A nanobody against a betaproteobacterial acyl-CoA thioesterase

The surface that this nanobody covered on the acyl-CoA thioesterase from Betaproteobacteria consisted mainly of a helical face, a neighbouring strand and the loop between them. All structures and binding effects described here were computed, and none was measured.

The target sequence was: MHRLSMESSKQVVTQRGTTPAPYYANSGPVMHEVLMPVRWGDMDAFAHVNNTVYFRFMEQCRIEWFLKIGAHIEQSDIVPMLVGADCRFIRAIKHPAVARVTIAVGDVGPKVVQTPHEIWVDDTLCAVGDCKIVWISQAANKAIALPEDIRARLVAR

The starting nanobody was: QVQLQESGGGLVQAGGSLRLSCAASGYTFSDYIHGWYRQAPGKEREFVAAITRNGYLIYADSVKGRFTISRDNAKNTVYLQMNSLKPEDTAVYYCAAIRSGGIFTMYWGQGTQVTVSS

Folding the sequences together gives this model.
Amino acid sequence: MHRLSMESSKQVVTQRGTTPAPYYANSGPVMHEVLMPVRWGDMDAFAHVNNTVYFRFMEQCRIEWFLKIGAHIEQSDIVPMLVGADCRFIRAIKHPAVARVTIAVGDVGPKVVQTPHEIWVDDTLCAVGDCKIVWISQAANKAIALPEDIRARLVAR
Amino acid sequence: QVQLQESGGGLVQAGGSLRLSCAASGYTFSDYIHGWYRQAPGKEREFVAAITRNGYLIYADSVKGRFTISRDNAKNTVYLQMNSLKPEDTAVYYCAAIRSGGIFTMYWGQGTQVTVSS
Repeated sequence: MHRLSMESSKQVVTQRGTTPAPYYANSGPVMHEVLMPVRWGDMDAFAHVNNTVYFRFMEQCRIEWFLKIGAHIEQSDIVPMLVGADCRFIRAIKHPAVARVTIAVGDVGPKVVQTPHEIWVDDTLCAVGDCKIVWISQAANKAIALPEDIRARLVAR
Repeated sequence: QVQLQESGGGLVQAGGSLRLSCAASGYTFSDYIHGWYRQAPGKEREFVAAITRNGYLIYADSVKGRFTISRDNAKNTVYLQMNSLKPEDTAVYYCAAIRSGGIFTMYWGQGTQVTVSS
């Protein structure tokens, strides 16, 4: 039984072992984009951007988008909350660079909204991310069904 | 105990300028994103501008090039300079303080009226 051969040679290997972010192929357009200069302090001892920094890049893009669309419900205790995040690292990023970070809307379920991300340097795709957002009632400390006015804002440009 | 107090609203003719101020207290000012939202009668509150903790400036497309957000961390004050005002800018303007992390929490001031006449 040869694990290397099974993964590399089997075209029949389903996508179960990979988790590409569903963006641009079957999702809506990029909803927001931010340019983030990479700081020297973002690098780890191997002179590449630390993997945890990629999540900060995605967070910055998401926050800017949330501010613009009004991801909260006015005069209520209903606020968005990140409940899952993953990132696939494709190419290492080194200082100096400008990371171009995007967010799109993927699946919009009854409660959970998927937000795919891409991180580019110049024309090179360096990472793809997948974040999951719910809306919570802070008073009830519970996820709620996605409010319809929030649903409308998520797809408005 | 977040407290936000707007000032500087009023009546101005189209093409004119106003500067809004928002005095903040009851929290560590530098830990928050600060922004301005506005609400016209019969409409939902809409984003105008924000300044992030590390100084990034964010504007709604409808105000970009005409409005400027700034802050003075020493005075715990955020500003909105509004130039080339249009009747469509007529609204109540709200200062916002935003704390983000896993949860995205917003705090609001009481608002200040801006009226732009033709």

Numbering runs sequentially along each chain, with no antibody scheme. In the starting model, the binder's CDR3 lay along the target strand, with backbone hydrogen bonds from Gly102 to target Leu82 and from Phe104 to target Pro80. Framework Tyr37 and Phe47 met the helix around target Leu67, and framework Glu44 formed a salt bridge with target Arg153. Each variant was made from the best design so far, the template, and compared with it.

Carrying I103M in CDR3, the complex appeared more stable than the template in the prediction. Ile103 had rested on target Met81 and Ile136, whereas the methionine lay against Val79 and Met81. A longer, unbranched side chain probably settled more easily on this hydrophobic stretch of strand. The variant became the template.

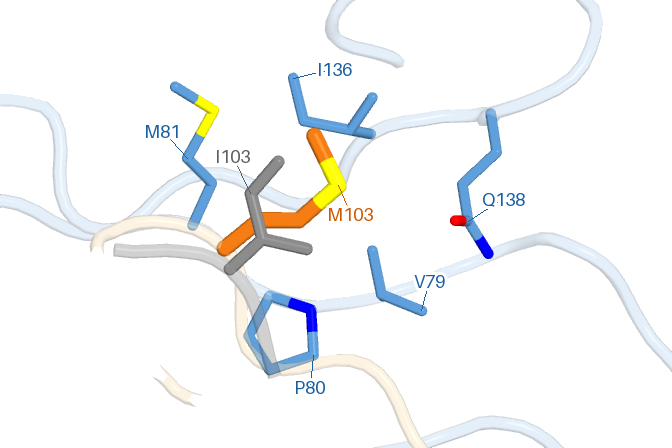
I103M is shown near target Val79, Met81 and Ile136, with the old side chain gray, the new one orange and target residues blue. The close-ups each come from a single predicted structure, whose polar contacts are dashed; the text follows the consensus of the predictions, so the two can differ.

F104Y, next along CDR3, produced looser predicted binding. Phe104 had packed against target Phe66, Leu67 and Pro80. The tyrosine kept the backbone bond to Pro80 and added hydrogen bonds to target Arg62 and His72, but traded Leu67 for Ile63, while binder Ser100 lost its hold on Ile63. The new bonds apparently did not repay the cost of fitting a hydroxyl into a largely nonpolar site. Phe104 stayed.

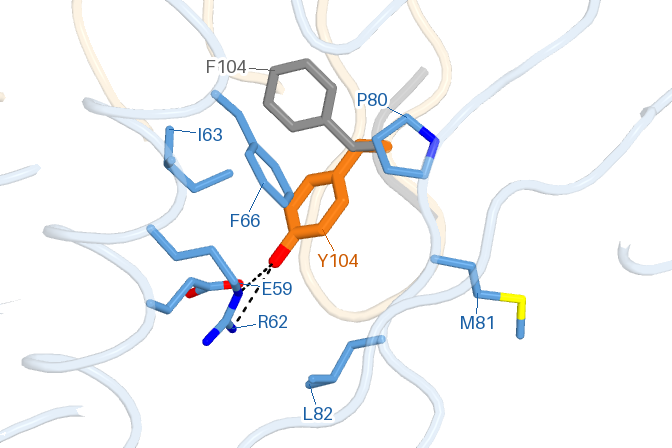
F104Y is shown with target Arg62, Ile63, Phe66 and Pro80.

With A50V in CDR2 and T105I in CDR3, the predicted affinity fell sharply. Ala50 had only grazed target Leu67, and Thr105 had been just as loosely associated with target Val79 and Gln138. The variant gave no reliable docked model, so contacts could not explain the loss or assign it to either mutation. Both were discarded.

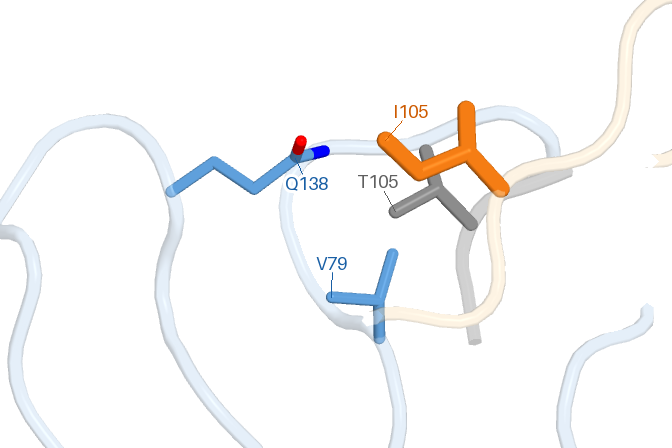
T105I is shown with target Val79 and Gln138.

With I58A in CDR2, the modelled complex appeared less stable than the template. The alanine still touched target Glu64, as the isoleucine had, and binder Asn54 gained a backbone hydrogen bond to target Arg39. The smaller side chain presumably buried less of the helix surface, and Ile58 was retained.

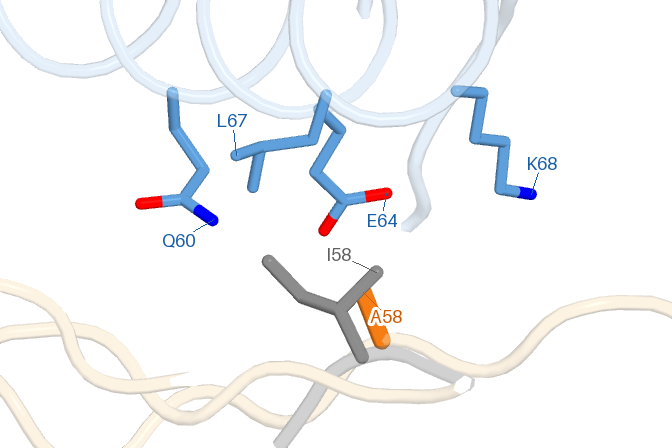
I58A is shown with target Gln60, Glu64, Leu67 and Lys68.

Y59N, also in CDR2, gave predicted binding equivalent to the template's. Tyrosine and asparagine alike barely reached target Lys68, which suggested that this position had little part in the interface. The template was unchanged.

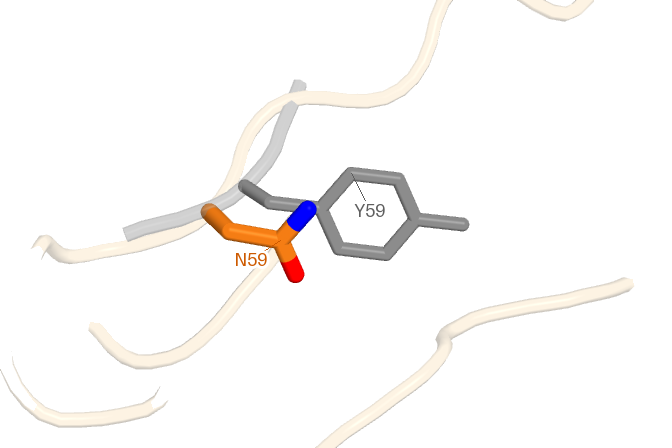
Y59N is shown with no target residue near enough to be drawn.

When R53P in CDR2 and G102L in CDR3 were introduced, the predicted affinity rose. Arg53 had only brushed target Glu59, and the proline made no consistent contact. Leu102 preserved the glycine's backbone bond to target Leu82 and added side-chain packing on Met81, while binder Phe104 picked up target Ile63. Covering more of the hydrophobic strand was a plausible source of the gain, but the proline might also have helped by stiffening its loop, and the two were never separated. Both entered the template.

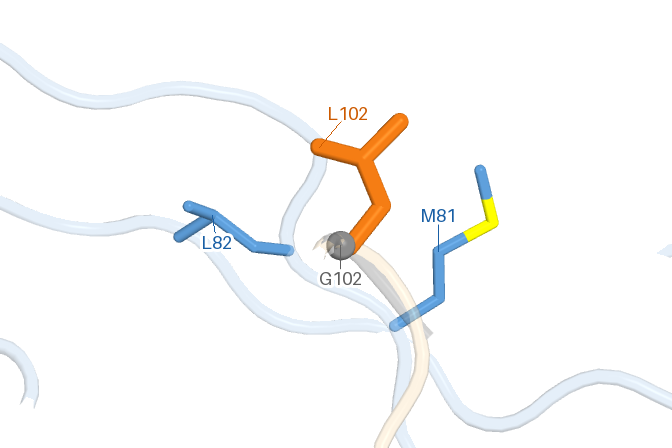
G102L is shown with target Met81 and Leu82.

Carrying I98K and G101S in CDR3, the complex was predicted to be far less stable. Ile98 had packed on target Leu67, and Gly101 had lain at the fringe of target Glu59. No trustworthy pose emerged for the variant. A charge beside Leu67 could have been costly, although a contribution from the serine could not be excluded. Neither mutation was kept.

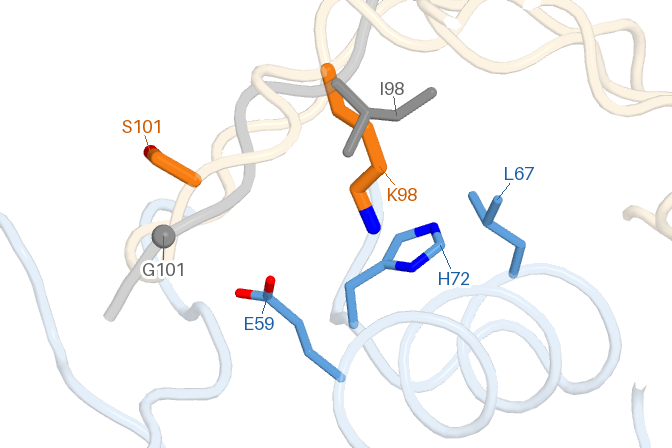
I98K and G101S are shown with target Glu59, Leu67 and His72.

I33Y in CDR1, combined with A50L in CDR2, produced looser binding in the model. Tyr33 kept the isoleucine's contact with target Ile63 and added a hydrogen bond to Glu59, while Leu50, like the alanine, hardly touched target Leu67. CDR2 gained contacts with target Pro37, Arg39 and Gln60. However, binder Tyr37 lost its hydrogen bond to the Leu67 backbone, and binder Phe47 came off Leu67 and Lys68. The added bulk may have levered the framework away from the helix, and the pair was dropped.

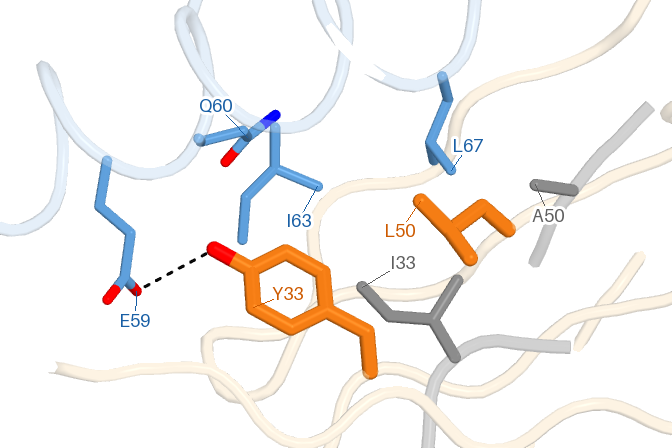
I33Y and A50L are shown with target Glu59, Gln60, Ile63 and Leu67.

With F104Y and M106Q together in CDR3, the computed affinity fell, and the binder sat differently. Phe104 had contacted target Ile63, Phe66, Leu67 and Pro80, but the tyrosine left that site, lost the backbone bond and only skimmed Val79 and Gln138. Gln106 still packed on target His72, as the methionine had, while also bonding to its backbone and reaching Ser76. Further contacts with the target loop at His72 and Ile73 apparently did not make up for the vacated site. Since F104Y had already fared worse alone, the glutamine's own effect remained unclear. The template stood.

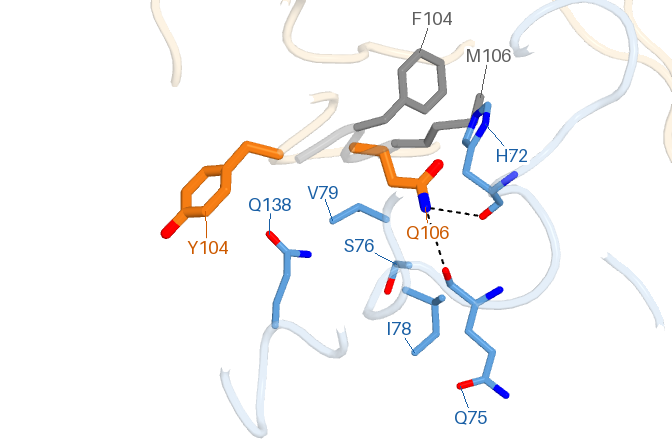
F104Y and M106Q are shown near target His72, Ser76, Val79 and Gln138, with the old binder laid onto the new pose.

With F104H, the predicted complex appeared less stable than the template. The histidine held the backbone bond to target Pro80 and still packed on Ile63 and Pro80, but lost the phenylalanine's contacts with Phe66 and Leu67. As with tyrosine, a more polar ring seemed a poor match for this hydrophobic pocket, and it was not adopted.

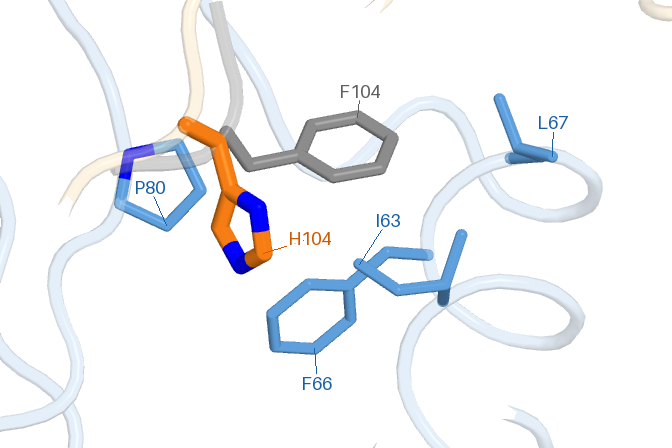
F104H is shown with target Ile63, Phe66, Leu67 and Pro80.

S100Y in CDR3 left predicted binding about where it was. The serine had touched target Ile63, and the tyrosine spread across both Ile63 and Glu59. There was evidently room for a ring, but the extra contact brought no clear benefit, so Ser100 remained.

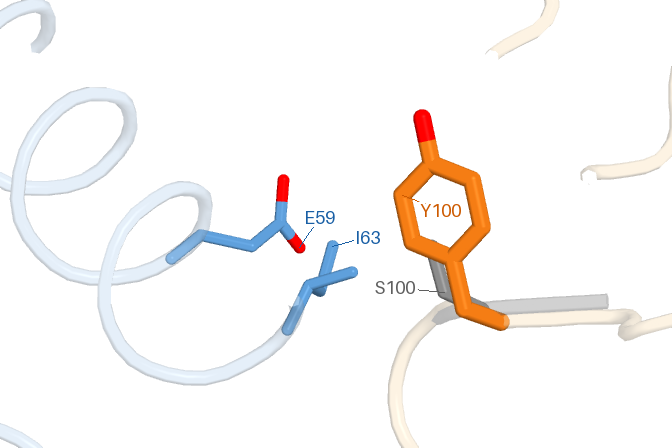
S100Y is shown with target Glu59 and Ile63.

After Y56N in CDR2 and T105F in CDR3, the predicted affinity held steady. Tyr56 had barely met target Gln60, and the asparagine only skirted Gln60 and Glu64. Phe105 kept the threonine's contact with target Val79 and extended to Gln138. Elsewhere, binder Ile33, Ile58 and Leu102 gained packing on target Leu67, Lys68 and Leu82, respectively. These additions did not translate into an advantage, and the pair was set aside.

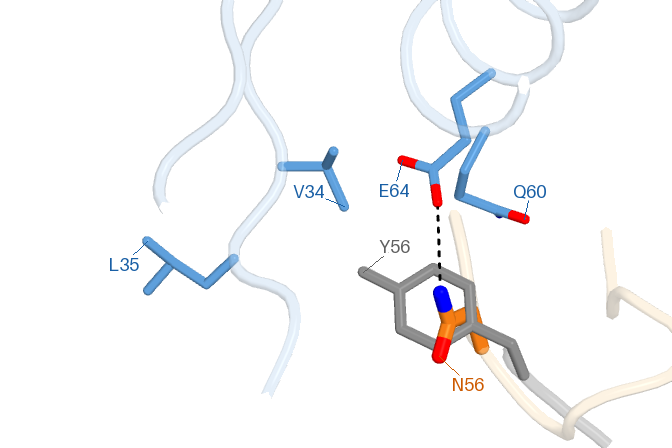
Y56N is shown with target Val34, Leu35, Gln60 and Glu64.

Carrying G101E in CDR3, the modelled complex appeared as stable as the template. The glycine had scarcely touched target Glu59, and the glutamate found no lasting partner, probably remaining in solvent. That tolerance made I98K the likelier cause of the earlier loss with G101S, without proving it. Gly101 was kept.

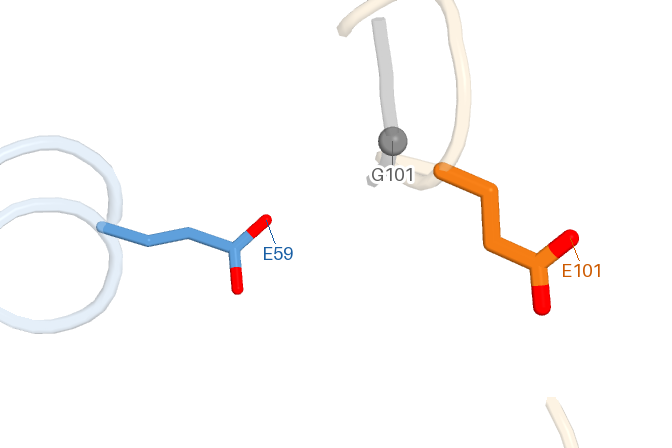
G101E is shown with target Glu59.

Y56R in CDR2 produced tighter predicted binding. Where the tyrosine had only grazed target Gln60, the arginine packed against it, formed a salt bridge with Glu64 and hydrogen-bonded to the backbone of target Leu35. Binder Ile33 and Leu102 also gained packing on target Leu67 and Leu82, but they had done so in the Asn56 variant without net benefit. The gain therefore probably came from the arginine's reach and positive charge, which let it engage both an acidic side chain and a backbone carbonyl. This variant became the template.

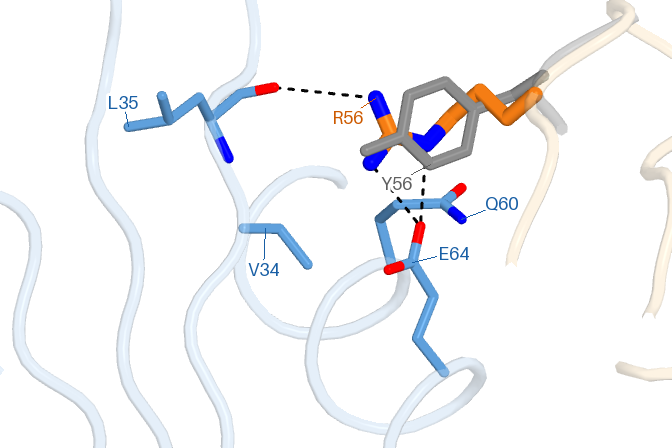
Y56R is shown with target Val34, Leu35, Gln60 and Glu64.

With F104M introduced, the computed affinity was essentially unchanged. The methionine kept the backbone bond and the packing on target Phe66, Leu67 and Pro80, exchanging Ile63 for His72. The pocket thus seemed to need a nonpolar occupant more than an aromatic one. With nothing gained, Phe104 stayed.

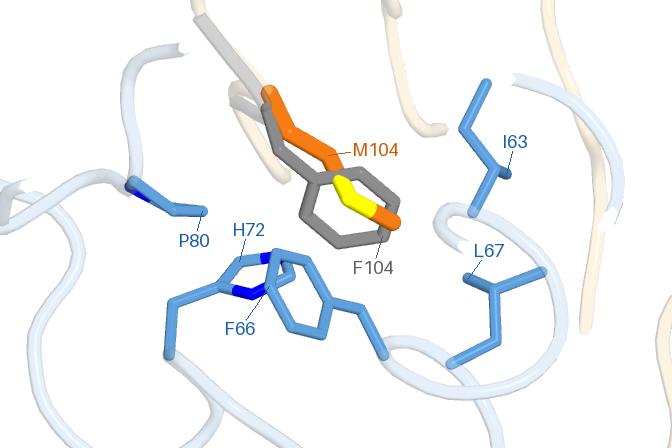
F104M is shown with target Ile63, Phe66, Leu67, His72 and Pro80.

Carrying F104L, the complex likewise appeared as stable as the template in the prediction. The leucine gave up target Leu67 but retained Ile63, Phe66, Pro80 and the backbone bond. Losing Leu67 was therefore unlikely to be the whole problem with tyrosine and histidine, and their polarity fitted the results better. The template was unchanged.

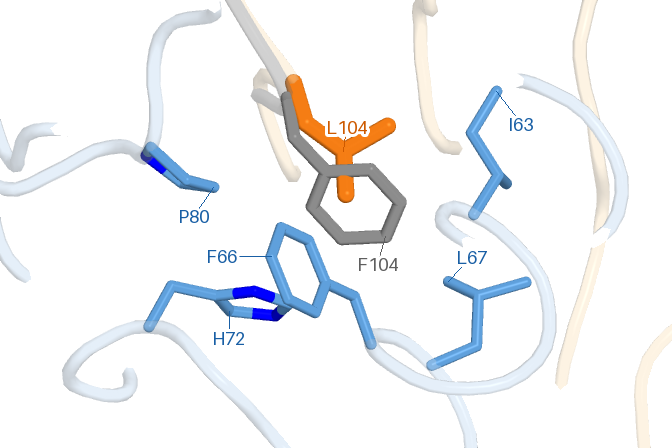
F104L is shown with target Ile63, Phe66, Leu67, His72 and Pro80.

I33F in CDR1 with T105R in CDR3 produced much looser predicted binding. Ile33 had packed on target Leu67, whereas the phenylalanine lay on Ile63. Arg105 hydrogen-bonded to target Gln138, which the threonine had barely reached. Meanwhile, binder Arg56 lost its packing on target Gln60, and binder Ser100 came off Ile63. A ring at position 33 may have crowded the helix, as suspected with I33Y, but neither ring was tried alone, and these modest shifts did not fully explain so large a loss. Both mutations were dropped.

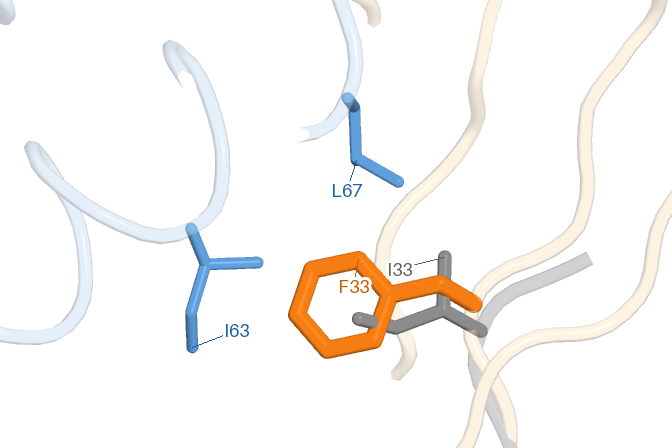
I33F is shown with target Ile63 and Leu67.

With I58L in CDR2, the predicted affinity held steady. The isoleucine had packed on target Glu64 and Lys68, and the leucine kept only Glu64. Given the loss with alanine, aliphatic bulk seemed to matter more here than exact branching. Ile58 was retained.

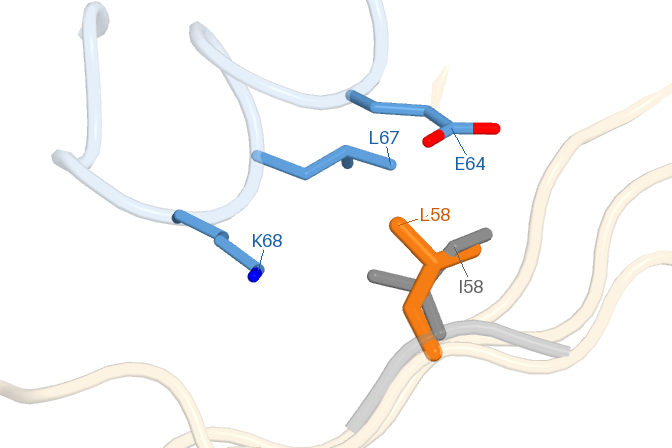
I58L is shown with target Glu64, Leu67 and Lys68.

The best design overall carried R53P, Y56R, G102L and I103M. It had a confidently modelled interface and was predicted to bind far better than the starting nanobody.

Its sequence was: QVQLQESGGGLVQAGGSLRLSCAASGYTFSDYIHGWYRQAPGKEREFVAAITPNGRLIYADSVKGRFTISRDNAKNTVYLQMNSLKPEDTAVYYCAAIRSGLMFTMYWGQGTQVTVSS

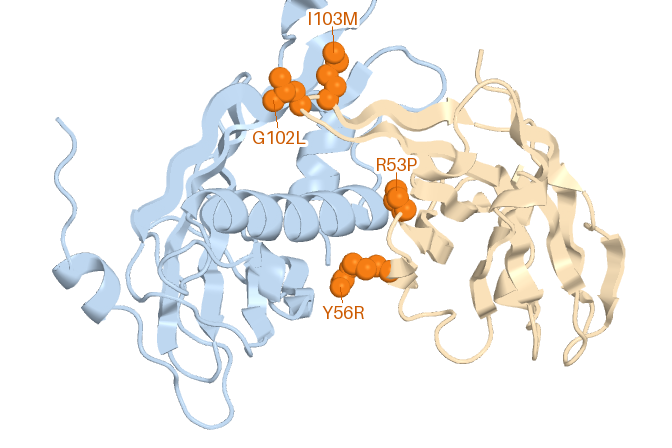
The whole final complex is shown with the target pale blue, the binder pale orange and the side chains that differ from the start as orange spheres.

Against this target, the predictions favored a hydrophobic CDR3 held to the strand by backbone bonds to target Pro80 and Leu82. Binder Leu102, introduced alongside Pro53, and Met103 together covered target Val79, Met81, Leu82 and Ile136. Binder position 104 needed a sizeable nonpolar side chain between helix and strand, with phenylalanine, methionine and leucine serving about equally. On the helix, the models favored arginine at binder position 56, opposite target Glu64, and isoleucine or leucine at 58. Target Leu67 remained surrounded by binder Ile33, Tyr37, Phe47 and Ile98. Binder positions 59, 100 and 101 tolerated the changes tried, without benefit.

The predictions argued against polar rings at binder position 104 and against trimming 58 to alanine. Aromatics at 33, larger residues at 50, lysine at 98 and isoleucine or arginine at 105 also called for caution, though each appeared only in a pair. Additional hydrogen bonds brought no predicted gain when they came at the expense of the packing around target Ile63, Phe66 and Leu67.